Mutating a minibinder against TsaE

The target was the tRNA threonylcarbamoyladenosine biosynthesis protein TsaE from a Paracoccaceae bacterium.

Target sequence: MTPLVSESESHTQEIAIKLLPYLEAGMVLLLNGPIGAGKSVFARAIISSLLAKSDREEDIPSPTFTLVQSYETEEFEIWHVDLYRIESELEIIELGLEEAFETSLCIIEWGEKLGRFTPDNHIEISFEPMTSFKSGRRLTFTTKDSKYAHRIARALE

Starting minibinder sequence: MKEYKLVKGAKLFEYSDKVVALEYKGFIYVYLMGPEYLDENGKVDIPLVIKVMDELIKKYEAR

Predicted complex (target, then binder):
């Protein structure tokens, strides 16, 4: 239900940082929105901050062409996935996401490309650019899981 | 956490001064409300939010 309006002003990096204490292995974050809407900024903010908590510093290149980049922390592995270039179900199967969905924190750009491979339990984060507000993104968090909804709400308060 | 009934079986939950959630057709949408949806005390204007969300749900259902 993407037509529902979120009227929050968001600093994409600040929101990502607020979520950090509530992220864990087994969570799948699907980042949806047009090109340039802030998905990659959000993903990199999470990854760099989690790596920093483990005293690690790495370059976080875009996975648009590599499709998958993984990072190890003291707590869990992070999979940063960009499905923009995916054109078929076979390509999705070849990425090996099934195990990662259960064992890792997965941050997936263009997650609508997953189709029927979408995990039943996930958090969708929709990004809408605000053309009249240069630093703003309209972010909406959607889930079927009331425990995830509670974690998100607490992170944002 | 206060709960409010909306049209078409939807529900609004007030989590904090600026955070609400809409439950509709099995999905939960979490919002950090922008300043235009806050009252003079910086708290979410619940009557305004209900009005806006009811209108959006009605438009969605009528598509």
């Amino acid at each position: 239900m993407t037509p529902l309006v979120s009227e929050s002003e968001s600093h994409t990096q600040e929101i990502a940082i607020k979520l950090l204490p509530y992220l864990e292995a087994g969570m799948v974050l699907l980042l949806n929105g047009p090109i340039g809407a802030g998905k990659s900024v959000f993903a990199r903010a999470i990854i760099s901050s989690l790596l920093a908590k483990s005293d690690r510093e790495e370059d976080i290149p875009s996975p648009t062409f590599t499709l998958v980049q993984s990072y190890e922390t003291e707590e869990f592995e992070i999979w940063h996935v960009d499905l923009y270039r995916i054109e078929s179900e076979l390509e999705i199967i070849e990425l090996g996401l099934e195990e990662a969905f259960e064992t890792s924190l997965c941050i997936i750009e263009w997650g609508e490309k997953l189709g029927r491979f979408t995990p039943d339990n996930h958090i969708e984060i929709s990004f809408e650019p605000m053309t009249s507000f240069k630093s703003g993104r309209r972010l909406t968090f959607t889930t079927k899981d009331s425990k995830y909804a509670h974690r998100i709400a607490r992170a944002l308060e | 956490m206060k709960e409010y009934k909306l049209v078409k079986g939807a529900k609004l939950f007030e989590y904090s001064d600026k955070v609400v959630a809409l439950e509709y057709k099995g999905f939960i949408y979490v919002y950090l409300m922008g300043p235009e949806y806050l009252d003079e005390n910086g708290k979410v204007d619940i009557p305004l939010v209900i009005k806006v969300m009811d209108e959006l749900i009605k438009k969605y259902e009528a598509r």

Every structure and outcome here was predicted, with no experimental measurement of binding behind it.

Round 1 introduced M1P/L32K into the binder. M1, in a loop, had no lasting contact with the target, while L32, on strand 4, only grazed target I15 and L156. The pair was predicted to be advantageous and became the parent sequence. K32 hydrogen-bonded to the backbone of target L156, which may have outweighed both the nearby positive charge of target K18 and the loss of contact between binder Y29 and Y31 and target T140. The proline's share could not be separated out.

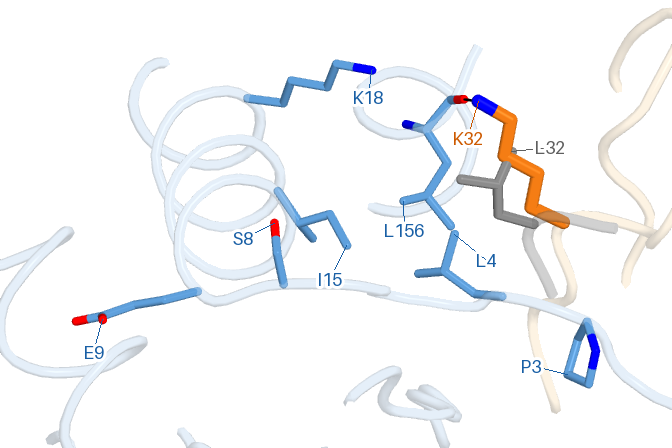
L32K is shown with the old side chain in gray, the new one in orange, and target residues, including I15, K18 and L156, in blue. Throughout, dashed lines are the polar contacts of just the one model drawn; some don't hold up in repeat predictions, and the text doesn't count them.

Round 2 tried F13L/F27D. F13, on strand 2, did not engage the target, whereas F27, on strand 4, lay against target T142 and K144. The prediction was advantageous, and both mutations were carried forward. D27 still touched T142 and added a salt bridge to K144, while binder Y31 regained target T140. A carboxylate plausibly suited the lysine better than an aromatic ring did, although F13L may also have contributed.

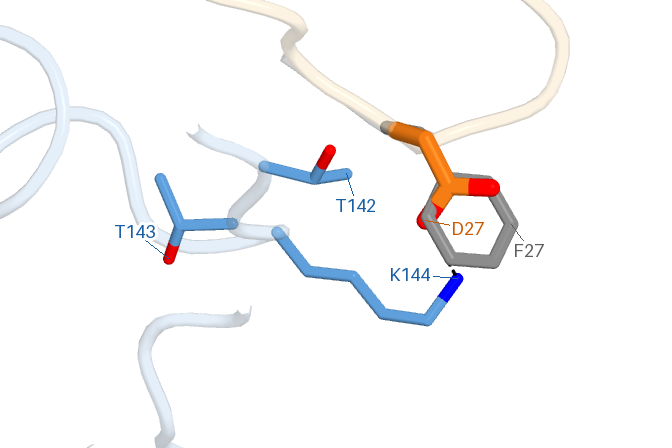
F27D is shown beside target T142, T143 and K144.

In round 3, Y29F/Y37I changed a strand 4 tyrosine resting on target T142 and a loop tyrosine with no regular target partner. The result was predicted to be severely damaging. F29 still met T142, but the binder shifted. Its E14 formed a salt bridge with target R154, and its K18 and V19 reached target E157, while its Y15, S16 and Y31 lost target A153, E157 and T140, respectively. The new contacts apparently did not compensate for disturbing the original fit.

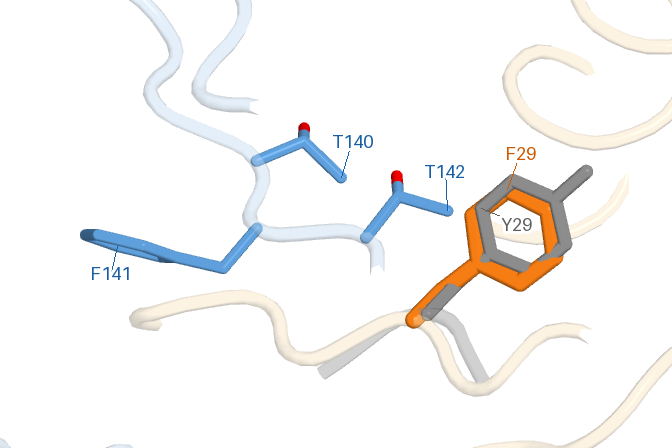
Y29F is shown with target T140, F141 and T142.

Round 4 combined I28T/V30A/G34A. On strand 4, I28 and V30 made backbone hydrogen bonds to target T143 and F141, respectively, as neighboring strands do in a sheet. I28 also pressed against target T143, S146 and A149, and V30 against target A149, I152 and A153. Loop residue G34 made no steady contact. These mutations were predicted to be highly damaging, and the binder could not be placed reliably. Smaller side chains probably removed hydrophobic packing against the target helix, though alanine might also have constrained the loop.

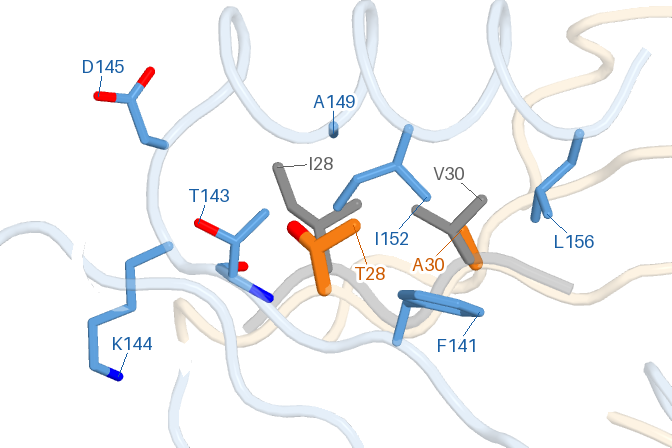
V30A and I28T are overlaid on the parent's pose near target F141, T143, A149 and I152.

Round 5 tested Y15L/I28N/V30I, altering the same two strand-pairing residues along with Y15, which reached from strand 2 to target H150 and A153. The combination was predicted to be strongly damaging, with no dependable binding pose. Possible causes included the lost aromatic ring, a polar amide in place of isoleucine, and crowding at position 30.

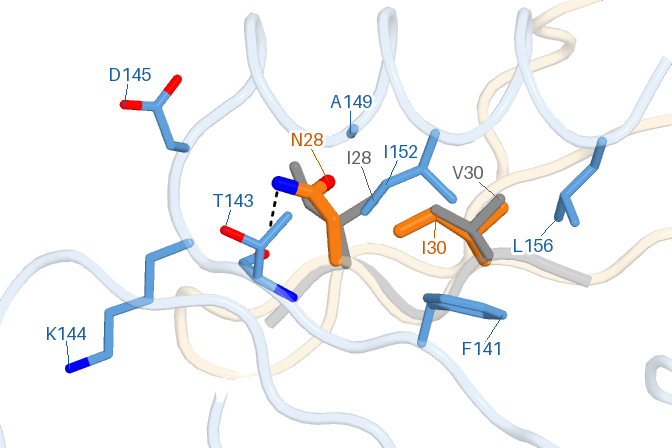
V30I and I28N are shown with target F141, T143, A149 and I152.

Round 6 made Y15F/V19T. Y15 lay on target H150 and A153, and V19, on strand 3, on target A153 and L156. The predicted effect was severely damaging. F15 kept both partners and binder Y31 picked up target T2, but T19 lost L156. Threonine resembles valine in shape, so placing a hydroxyl against a nonpolar patch was a likely cost, although removing the tyrosine hydroxyl could also have mattered.

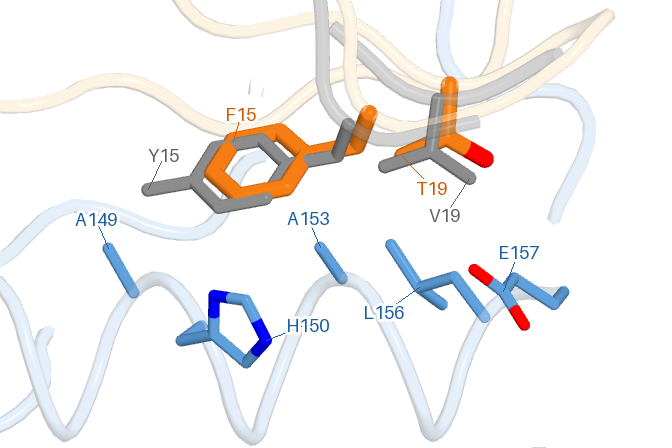
Y15F and V19T are shown against target H150, A153 and L156.

Round 7 brought in M33H/E36D/M53S, at two loop positions and one in the binder's helix, none in sustained contact with the target. It was predicted to be very damaging, and no trustworthy complex emerged. Direct contacts did not explain this; the methionines may have supported the binder's own fold.

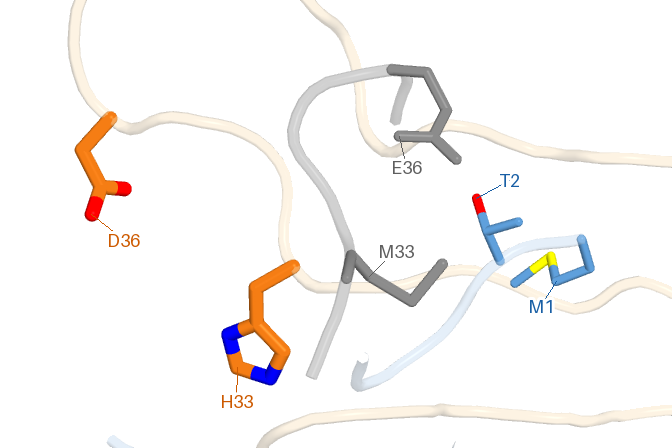
E36D and M33H are superimposed on the parent's pose near target M1 and T2.

Round 8 paired I28H/L56F. I28 bonded to the backbone of target T143 and leaned on target S146 and A149, while L56, in the helix, had no stable target contact. The variant was predicted to be damaging. Yet H28 kept its partners and added a hydrogen bond to the T143 backbone, F56 reached target M1 and P3, and binder M53 met target L4. Partly burying a polar histidine, or accommodating the larger phenylalanine, may have cost more than these contacts returned.

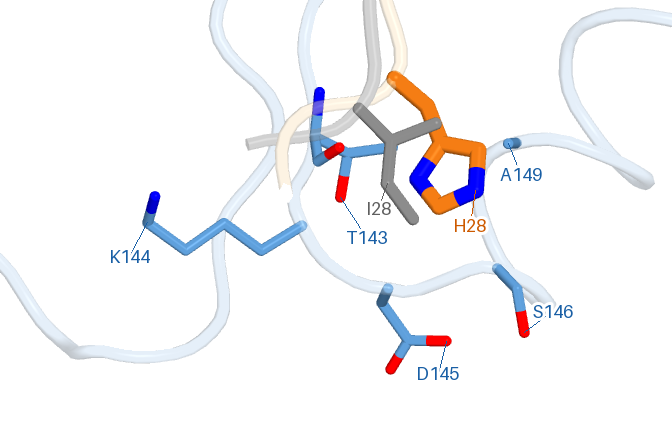
I28H is shown among target T143, S146 and A149.

In round 9, I28Y/V30F/M33Y replaced the two strand 4 residues facing target A149, plus a loop methionine outside the interface. The outcome was predicted to be severely damaging, and the binder's position became uncertain. Aromatic rings were probably too bulky to fit against the target helix while the backbones stayed paired.

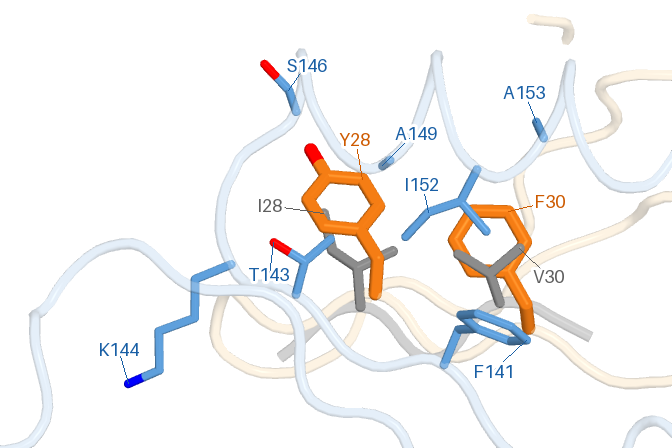
I28Y and V30F are shown with target F141, T143, A149, I152 and A153.

Round 10 applied Y15V/M33S to the tyrosine covering target H150 and A153 and to the same loop methionine. This was predicted to be highly damaging and yielded no credible pose. Valine likely could not span the surface that the ring had covered, but an effect of losing M33 was also possible.

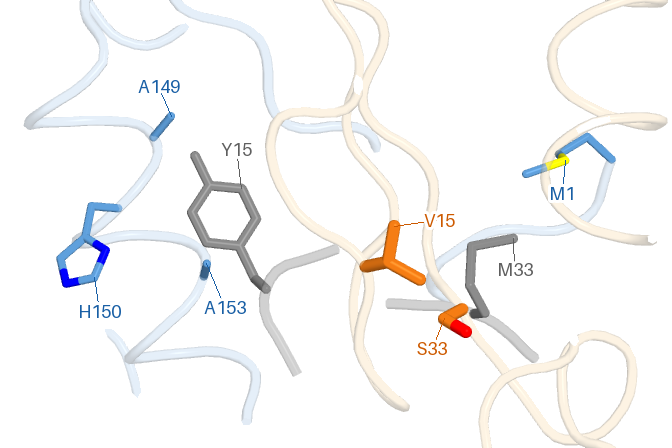
Y15V and M33S are laid onto the parent's pose with target M1, A149, H150 and A153.

Round 11 examined Y15Q/K25R/Y37F. Y15 contacted target H150 and A153; in the loops, K25 brushed target K144 and Y37 had no consistent partner. Together they were predicted to be strongly damaging. Q15 retained only A153, R25 made no lasting contact, and F37 found target M1. The loss of H150 suggested that a flexible amide was a poor substitute for a flat ring.

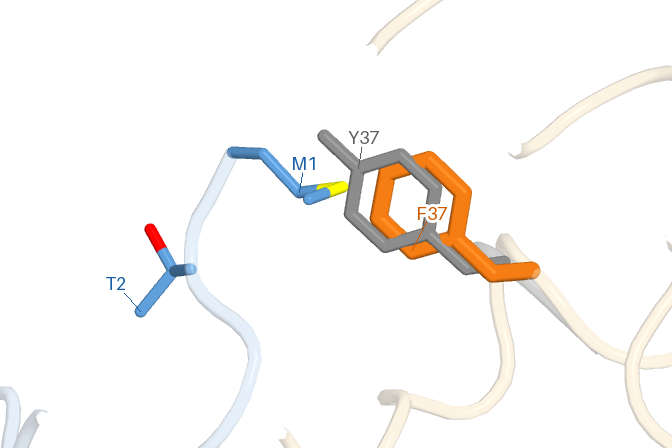
Y37F is shown next to target M1 and T2.

Round 12 tried K32R/Y37T. K32 touched target L156 and bonded to its backbone, close to target K18, while Y37 was unengaged. The prediction was damaging. R32 preserved both interactions with L156 and no longer showed the close approach to K18, so the contacts offered no clear explanation.

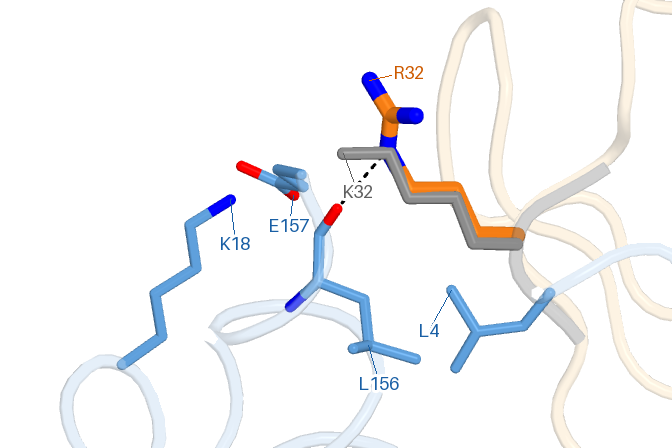
K32R is shown with target L4, K18, L156 and E157.

Round 13 made V19I/K32L/V52D. V19 sat against target A153 and L156, K32 held the L156 backbone, and helix residue V52 had no steady target contact. The set was predicted to be very damaging, leaving no reliable placement. Leucine could not supply a side-chain hydrogen bond, isoleucine may have crowded the interface, and aspartate may have destabilized the binder's helix.

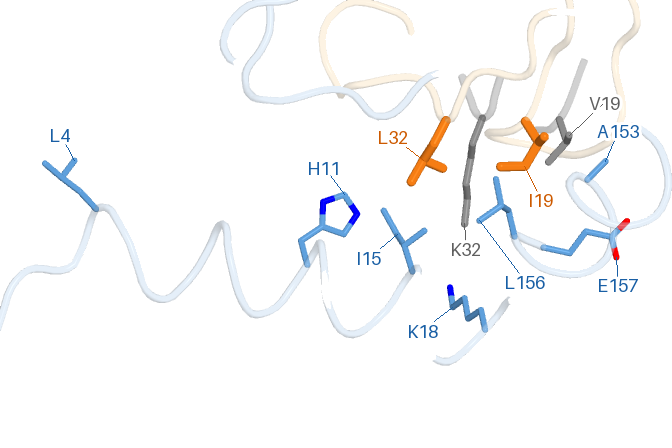
K32L and V19I are shown near target K18, A153 and L156.

Round 14 involved two loop mutations, G26A/E36N. G26 skimmed target T143 and K144, and E36 had no persistent contact. They were predicted to be damaging, although the contacts were unchanged. One possibility was that the loop needed a backbone shape that glycine adopts more easily.

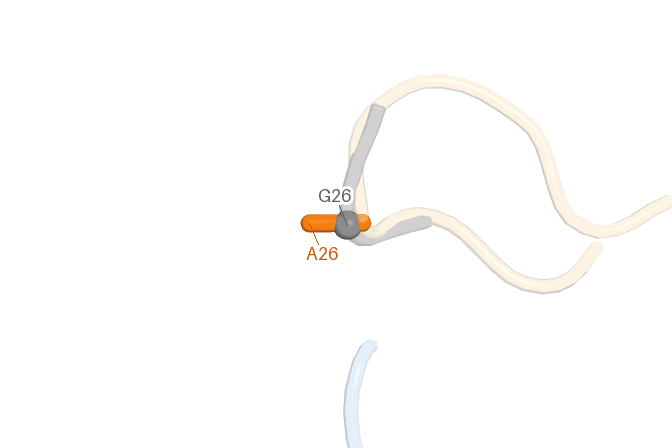
G26A is shown with no target residue near enough to draw.

In round 15, D27L/V30Y replaced the aspartate bridging to target K144 and the valine nestled against target A149, I152 and A153. The pair was predicted to be severely damaging, and no convincing pose remained. Leucine could not form the salt bridge, and tyrosine probably overfilled the space beside the target helix.

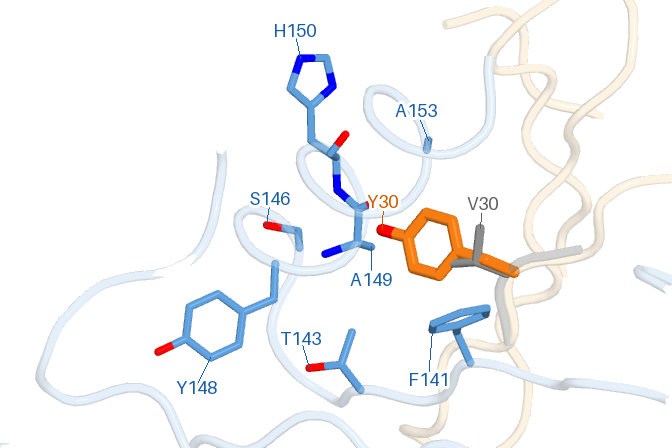
V30Y is overlaid on the parent's pose among target F141, A149 and A153.

Round 16 tested K8N/K32A, changing a loop lysine without a target partner and the lysine bonded to target L156. The change was predicted to be damaging. A32 made only glancing contact with target L4, V5 and L156, and binder Y31 lost target T140. This was consistent with position 32 needing a long hydrogen-bond donor, though K8N was not tested separately.

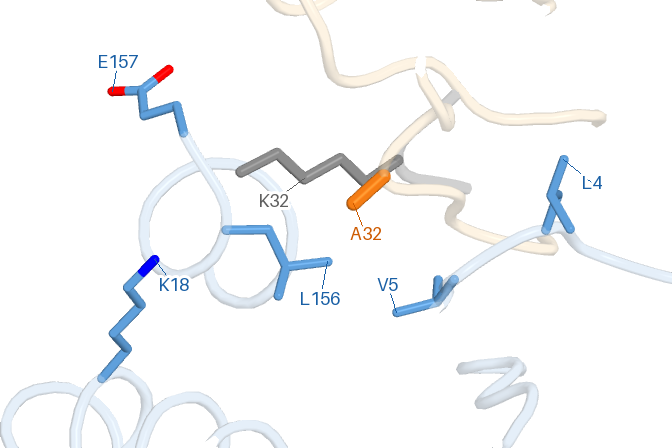
K32A is shown with target L4, V5, K18 and L156.

Round 17 introduced A21G/M53F/L56M into the parent sequence, still that of round 2. Neither A21, on strand 3, nor the two helix residues touched the target steadily. The trio was predicted to be advantageous and became the new parent sequence. M56 settled against target M1 and binder Y15 gained target A149, while binder Y31 lost target T140. G21 and F53 remained outside the interface, so internal repacking may have helped, but no single mutation could be credited.

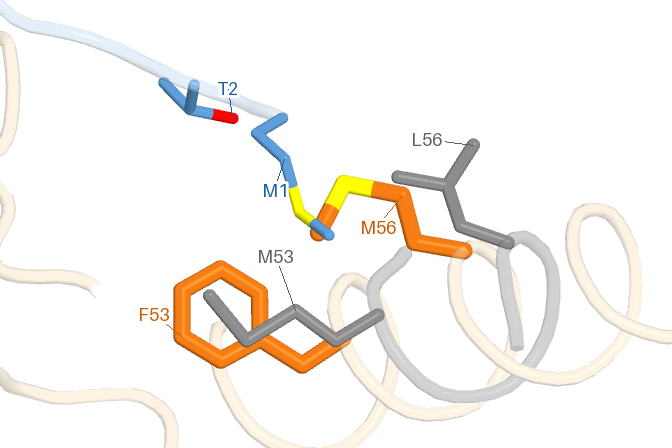
L56M and M53F are shown near target M1 and T2.

Round 18 tried Y29I/V44A. Y29 rested on target T142, and loop residue V44 had no regular contact. The mutations were predicted to be tolerated, with essentially no change, and the parent sequence was retained. I29 still met T142, suggesting that a branched, strand-favoring side chain could stand in for the ring.

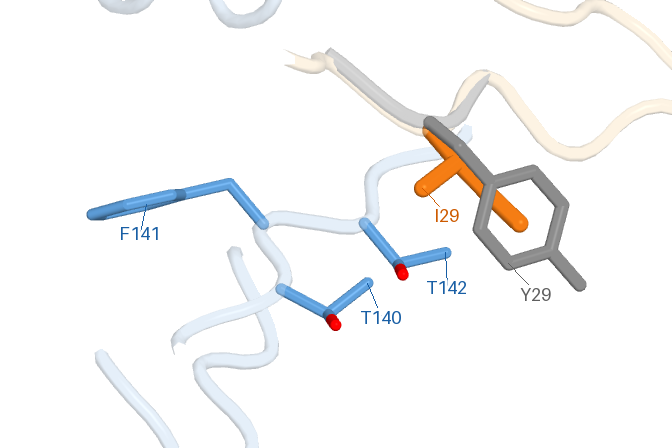
Y29I is shown beside target T140, F141 and T142.

The best design came from round 17 and carried M1P/F13L/A21G/F27D/L32K/M53F/L56M. Relative to the start, these mutations were together predicted to be strongly advantageous, and the interface was modelled with confidence.

Final sequence: PKEYKLVKGAKLLEYSDKVVGLEYKGDIYVYKMGPEYLDENGKVDIPLVIKVFDEMIKKYEAR

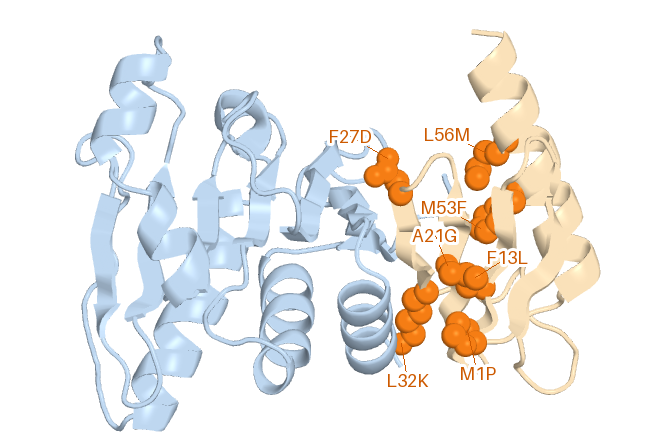
The final complex is shown with the target in pale blue, the binder in pale orange, and side chains that differ from the start as orange spheres.

Against this target, the predictions favored a binder strand that paired with target F141 and T143 through positions 28 and 30, with medium-sized hydrophobic side chains, isoleucine and valine, facing the target helix around A149. They also favored tyrosine at binder position 15, over target H150 and A153, and valine at 19, against target A153 and L156. Flanking that core, the preferred designs had aspartate at 27 for target K144 and lysine at 32 for the backbone of target L156. Binder position 29 accepted isoleucine, and methionine at 56 added a contact with target M1.

The predictions disfavored variants that shrank, enlarged or added polarity to the core side chains, replaced binder K32 or G26, or put polar residues at binder helix positions 52 and 53. Because mutations always came in groups, these preferences remained inferences. Overall, preserving the fit along the target's strand and helix appeared to matter more than collecting extra contacts.